The starting design is an antibody Fv set against a SAM-dependent methyltransferase from Betaproteobacteria, possibly a single domain of the enzyme. The structures and effects described here come from a structural model and are likely, but untested, predictions.

Target: MITTTIAELQSALRLLANDIAVSVPWDALHKWAGSNPLAVEHYAQLQGLWNEVWWEANRATPAPAVYLYHGSAKLTLVRESTLDDPPAVALQDLACISVPQ

Starting design, numbered sequentially along each chain: VH: EVQLQESGPSLVKPSQTLSLTCSVTGDSVTSGLWSWIRKFPGNKLEYMGYIIFDGDELYHPSLKSRISITRDTSKNQYYLQLNSVTTEDTATYYCARGKAGYWGQGTSVTVSS VL: DIVLTQSPATLSVTPGDSVSLSCRASQSVLSHLHWYQQKSHESPRLLIKYASKLMSGIPSRFSGSGSGTDFTLSINSVETEDFGMYFCQQSLGFIATFGGGTKLEIK

CDR-H2 lies along the target's strand and turn from Tyr69 to Thr76. CDR-H3 meets the target's acidic Asp84 and Asp85, while the light chain covers the neighbouring Pro86 and Pro87 and reaches Asp93, Leu94 and Ile97. Below, antibody residues are marked heavy or light, and unmarked residues belong to the target.

The first trial combines heavy I52D and A100P, and predicted affinity decreases sharply. Heavy Ile52 rested against Tyr69, and heavy Ala100 grazed Asp85 and Pro86; now the antibody cannot be placed reliably. A charge beside the aromatic ring or a proline constraining CDR-H3 could each be responsible.

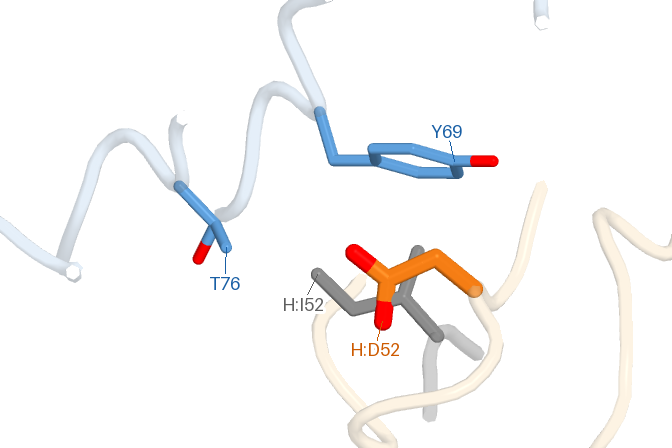
Heavy I52D near Tyr69 and Thr76, with the old side chain gray, the new one orange and target residues blue. Each close-up shows one of several predicted models, with close polar atoms joined by dashes; the discussion ignores those that don't recur across predictions.

Trial 2 makes heavy K99R and light H32N, which together are predicted to strengthen binding. Heavy Lys99 only brushed Pro86, whereas the arginine hydrogen-bonds to the backbone of Pro87. Light Asn32 keeps the histidine's hydrogen bond to Asp93 with less packing. The arginine's reach may explain the gain, though neither mutation is tested alone. This becomes the current lead.

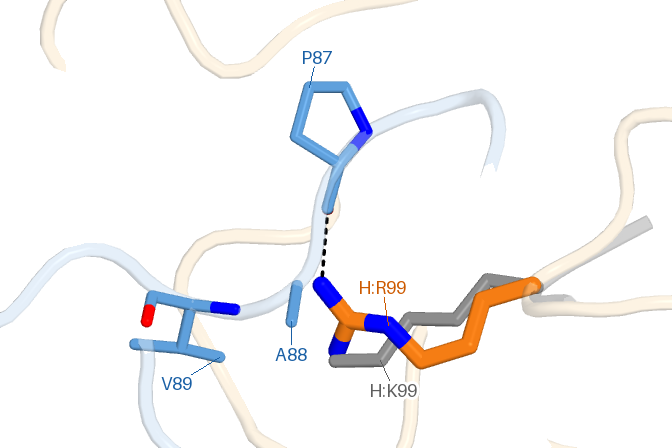
Heavy K99R with Pro87, Ala88 and Val89.

With heavy G98L and light S28D in trial 3, the predicted effect is negative. Light Asp28 gains contact with Ile97, but heavy Leu98 finds no lasting partner where the glycine skimmed Asp84. Heavy Arg97 loses its bonds to Leu83 and Asp84, and heavy Gly101 its backbone bond to Asp85, suggesting a disturbed CDR-H3.

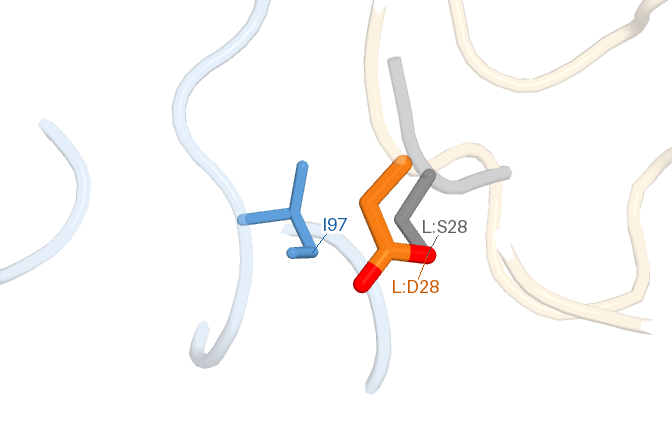
Light S28D beside Ile97.

Trial 4, light L30I with S91K, is expected to be a much weaker binder. Light Ile30 keeps Asp93 and Ile97 but gives up Cys96. Light Ser91 hardly reached Val89; the lysine bonds to the Pro86 backbone and forms a salt bridge with Asp84, while heavy Arg97 loses its own. The new charge may simply displace an existing partner.

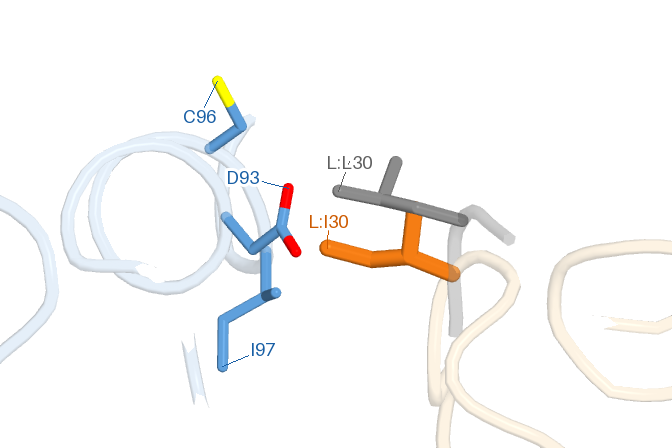
Light L30I with Asp93, Cys96 and Ile97.

In trial 5, heavy L33F and D56S are predicted to weaken binding. Heavy Phe33 keeps the leucine's contact with Tyr69 and adds Asp84. Heavy Asp56, however, hydrogen-bonded to the backbone from Ser72 to Lys74 and paired with the Lys74 charge, and serine scarcely reaches this turn. That loss is the likelier cause, since a carboxylate suits a cluster of backbone amides.

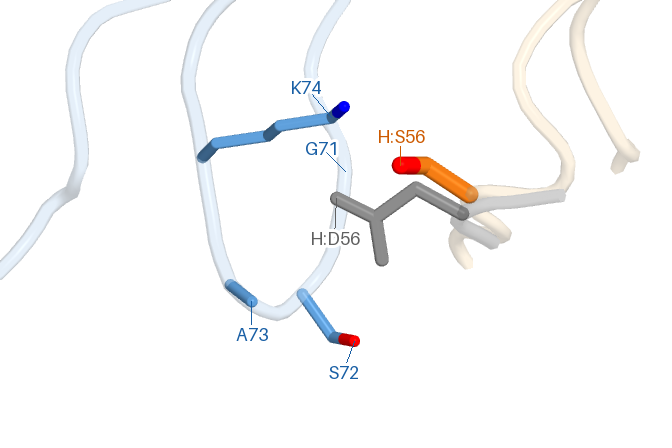
Heavy D56S at the turn formed by Gly71, Ser72, Ala73 and Lys74.

Trial 6 introduces light L92D, and the predicted effect is strongly negative. The leucine in CDR-L3 lay against Asp93, Leu94 and Ile97; the aspartate makes only glancing contacts, and light Asn32 loses its bond to Asp93. A largely hydrophobic patch with an acid of its own is probably a poor home for a carboxylate.

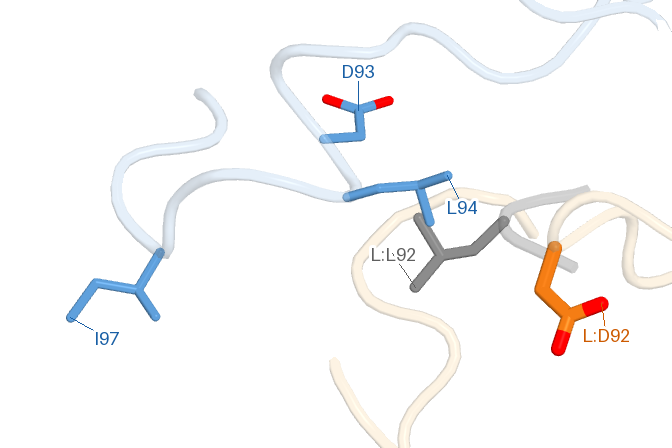
Light L92D with Asp93, Leu94 and Ile97.

For heavy G98L with A100Y, in trial 7, predicted affinity decreases. Neither larger side chain settles on the target, and heavy Arg97 and Gly101 lose the same bonds as in trial 3, which points to the shared mutation.

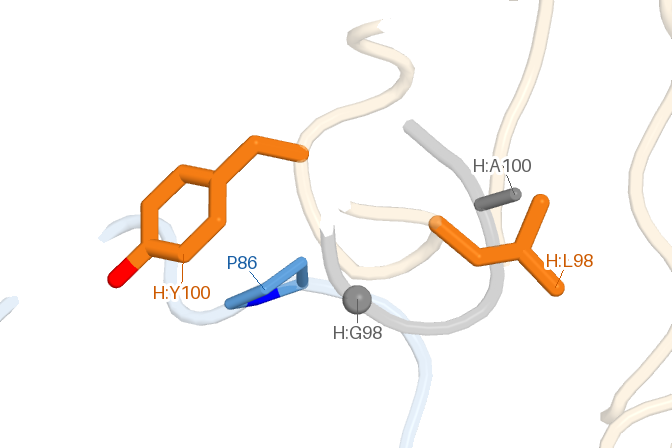
Heavy A100Y and G98L near Pro86, with the old binder laid onto the new pose.

Trial 8 makes heavy G98K alone and is predicted to be very harmful. The lysine reaches Pro86, but the antibody shifts and those same CDR-H3 bonds disappear. Even a charge complementary to this acidic loop fails, so the position probably needs glycine's small size or backbone freedom.

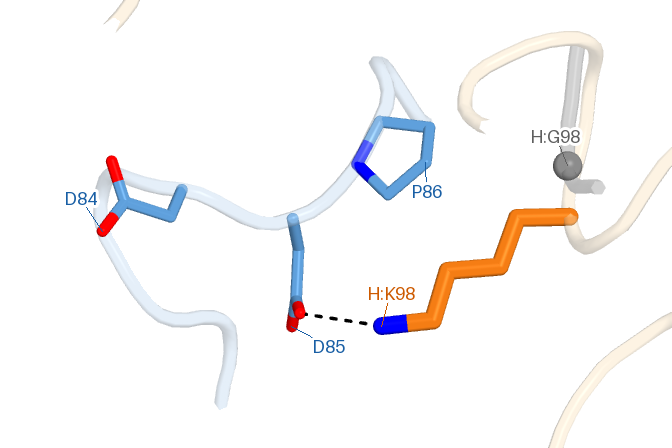
Heavy G98K with Asp84, Asp85 and Pro86.

Heavy D54Q and G101D, in trial 9, leave predicted affinity about the same. Heavy Gln54 trades the salt bridge with Lys74 for a hydrogen bond to Ser23. Heavy Asp101 keeps the backbone bond to Asp85 and lies against it, added contact that may offset the like charges. Neither mutation is kept.

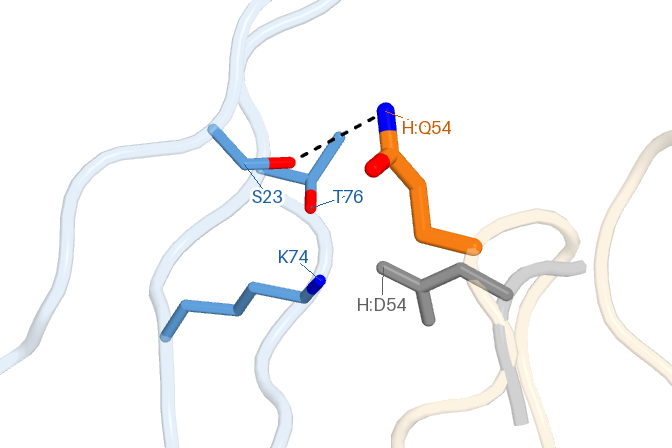
Heavy D54Q with Ser23, Lys74 and Thr76.

Trial 10 makes light L92I, and predicted affinity increases. The isoleucine keeps Asp93 and Ile97 and exchanges Leu94 for Val99. Light Ile2 now meets Pro100, and light Gln27 bonds to the Ser98 backbone. The branched hydrophobic side chain seems to seat the light chain better against the target's C-terminal tail, and this design becomes the current lead.

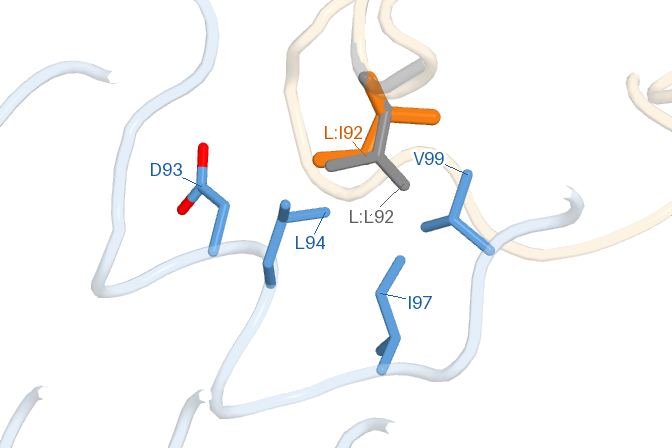
Light L92I with Asp93, Leu94, Ile97 and Val99.

Heavy E57D, in trial 11, is predicted to be harmless. The shorter acid makes the same hydrogen bonds to Ser72, including one between backbones that needs no particular side chain. The current lead stays.

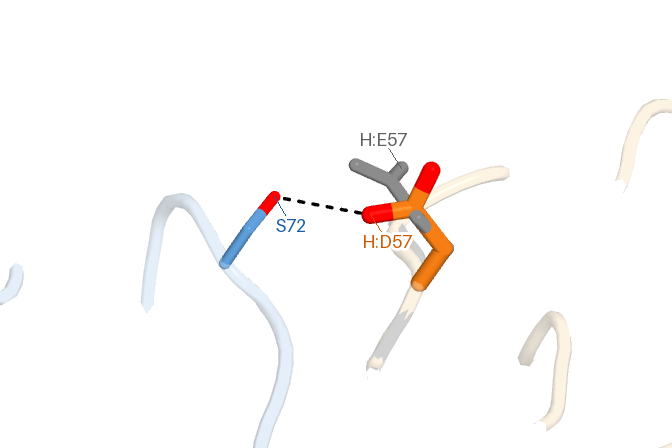
Heavy E57D beside Ser72.

Trial 12 pairs heavy G101R with light G93Q and is expected to be a stronger binder. Heavy Arg101 keeps the backbone bond to Asp85 and adds packing and a salt bridge. Light Gly93 only skirted Val89 and Val99, whereas the glutamine bonds to the Pro100 backbone, and light Ile92 and Phe94 gain backbone bonds to Gln101. Either site could supply the gain, and both mutations join the current lead.

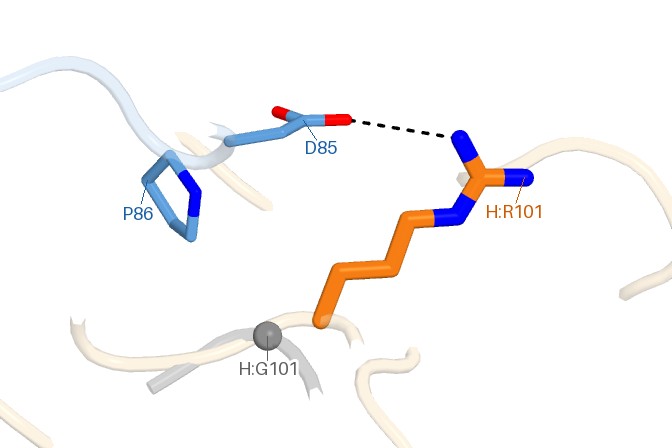
Heavy G101R with Asp85 and Pro86.

In trial 13, heavy R101K with light S91L has a neutral predicted effect. Heavy Lys101 stays against Asp85 without the salt bridge, while light Leu91 gains contact with Pro86. The two may cancel, or the bridge may matter little. Neither is kept.

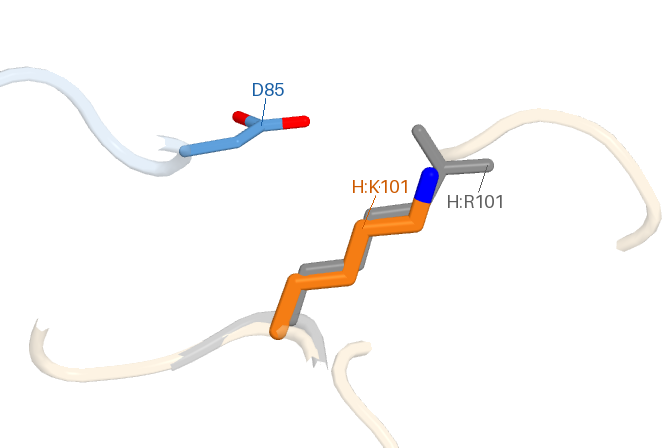
Heavy R101K beside Asp85.

Predicted affinity hardly moves in trial 14, with heavy L33Y and R97K. Heavy Tyr33 keeps Tyr69 and spreads onto Asp84 and Ala88, and heavy Lys97 reproduces the arginine's bonds to Leu83 and Asp84. Either base seems to serve, and the current lead stands.

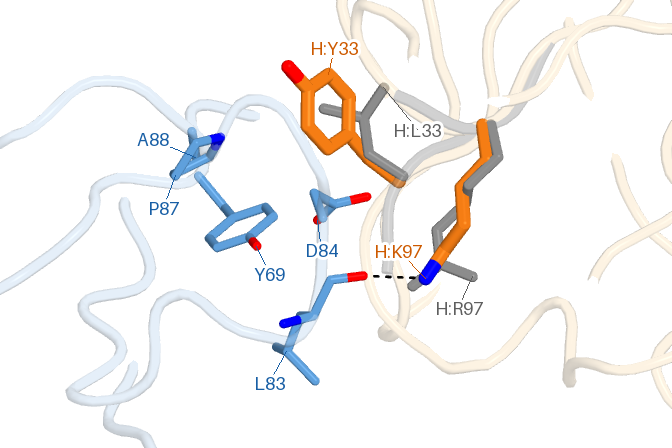
Heavy L33Y and R97K with Tyr69, Leu83, Asp84, Pro87 and Ala88.

Trial 15, light Y50F, is predicted to be harmless and is not carried forward. Both rings lie against Pro87, so the hydroxyl appears dispensable.

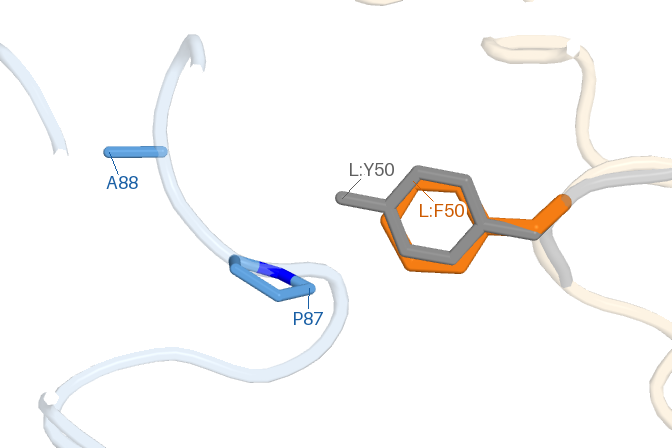
Light Y50F with Pro87 and Ala88.

Trial 16 combines heavy I52S and light S91D, which are predicted to weaken binding. Heavy Ser52 largely loses Tyr69, and neighbouring heavy Tyr50 and Phe53 slip off His70 and Thr76. Light Asp91, like the serine, only grazes Val89. Together with trial 1, this suggests that Tyr69 wants a hydrophobic partner, though neither trial isolates it.

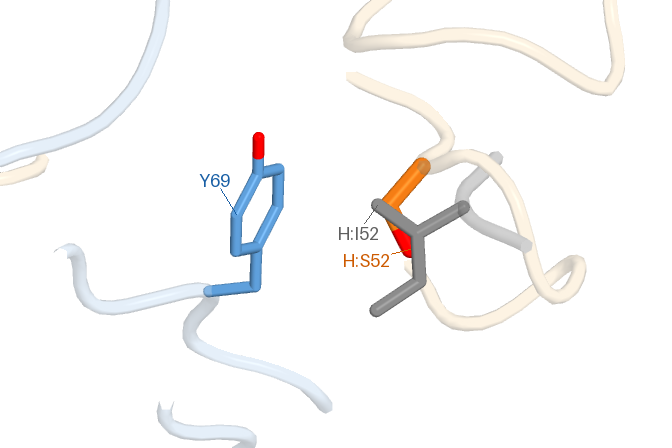
Heavy I52S beside Tyr69.

With heavy F53Y and D56F in trial 17, predicted affinity decreases steeply. Heavy Tyr53 keeps Thr76 but moves from Tyr69 and Leu83 to Ala21 and Val78. Heavy Phe56 touches Ala73 and Lys74 but cannot replace the aspartate's hydrogen bonds, and heavy Asp54 loses its salt bridge. As in trial 5, stripping the turn of its polar partner is a plausible cause.

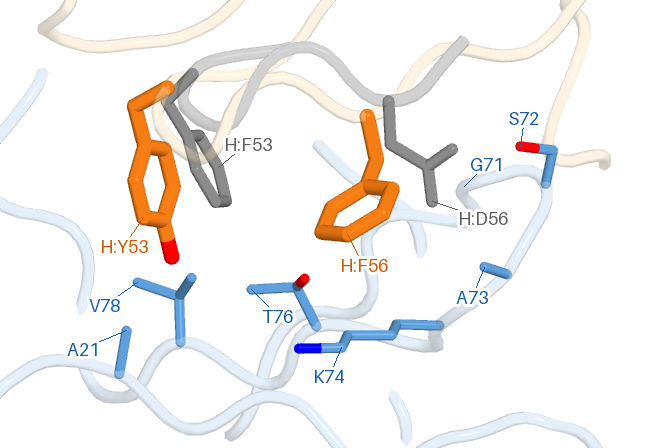
Heavy D56F and F53Y with Ala21, Gly71, Ser72, Ala73, Lys74, Thr76 and Val78.

The best design overall comes from trial 12 and carries heavy K99R and G101R with light H32N, L92I and G93Q. It is expected to be a much stronger binder than the start, and its interface is modelled with confidence.

Final design: VH: EVQLQESGPSLVKPSQTLSLTCSVTGDSVTSGLWSWIRKFPGNKLEYMGYIIFDGDELYHPSLKSRISITRDTSKNQYYLQLNSVTTEDTATYYCARGRARYWGQGTSVTVSS VL: DIVLTQSPATLSVTPGDSVSLSCRASQSVLSNLHWYQQKSHESPRLLIKYASKLMSGIPSRFSGSGSGTDFTLSINSVETEDFGMYFCQQSIQFIATFGGGTKLEIK

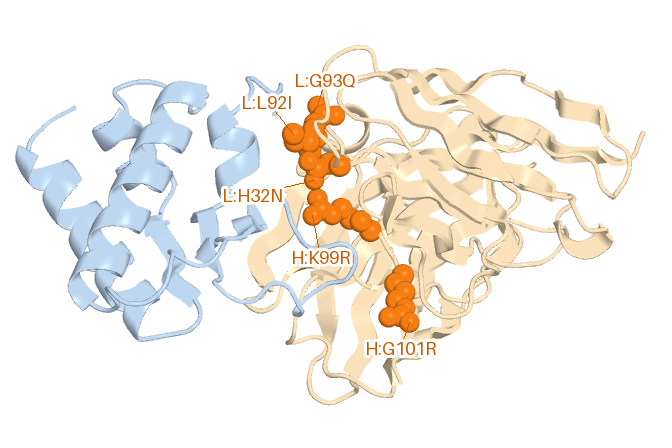
The final complex, with the target pale blue, the binder pale orange and side chains that differ from the start as orange spheres.

The predictions favor a binder that holds this target in three places. At the strand and turn, they favor hydrophobic heavy Ile52 and Phe53 against Tyr69 and an aspartate at heavy 56 for the backbone of Ser72 to Lys74. At the acidic loop, they favor a base at heavy 97 facing Asp84, glycine at heavy 98 and an aromatic ring at light 50 on Pro87; arginines at heavy 99 and 101 also fit, though each arrived with another mutation. Toward the C-terminus, they favor isoleucine at light 92 on Ile97 and Val99, with light Phe94 on the nearby hydrophobic surface and hydrogen-bonding partners for Asp93 and the tail's backbone, as light Asn32 and Gln93 provide.

They disfavor a side chain at heavy 98, an acid at light 92 and, less certainly, polar residues at heavy 52, a charge at light 91 or replacing heavy Asp56. New contacts tend to help predicted binding only when the existing bonds to the turn and the acidic loop survive.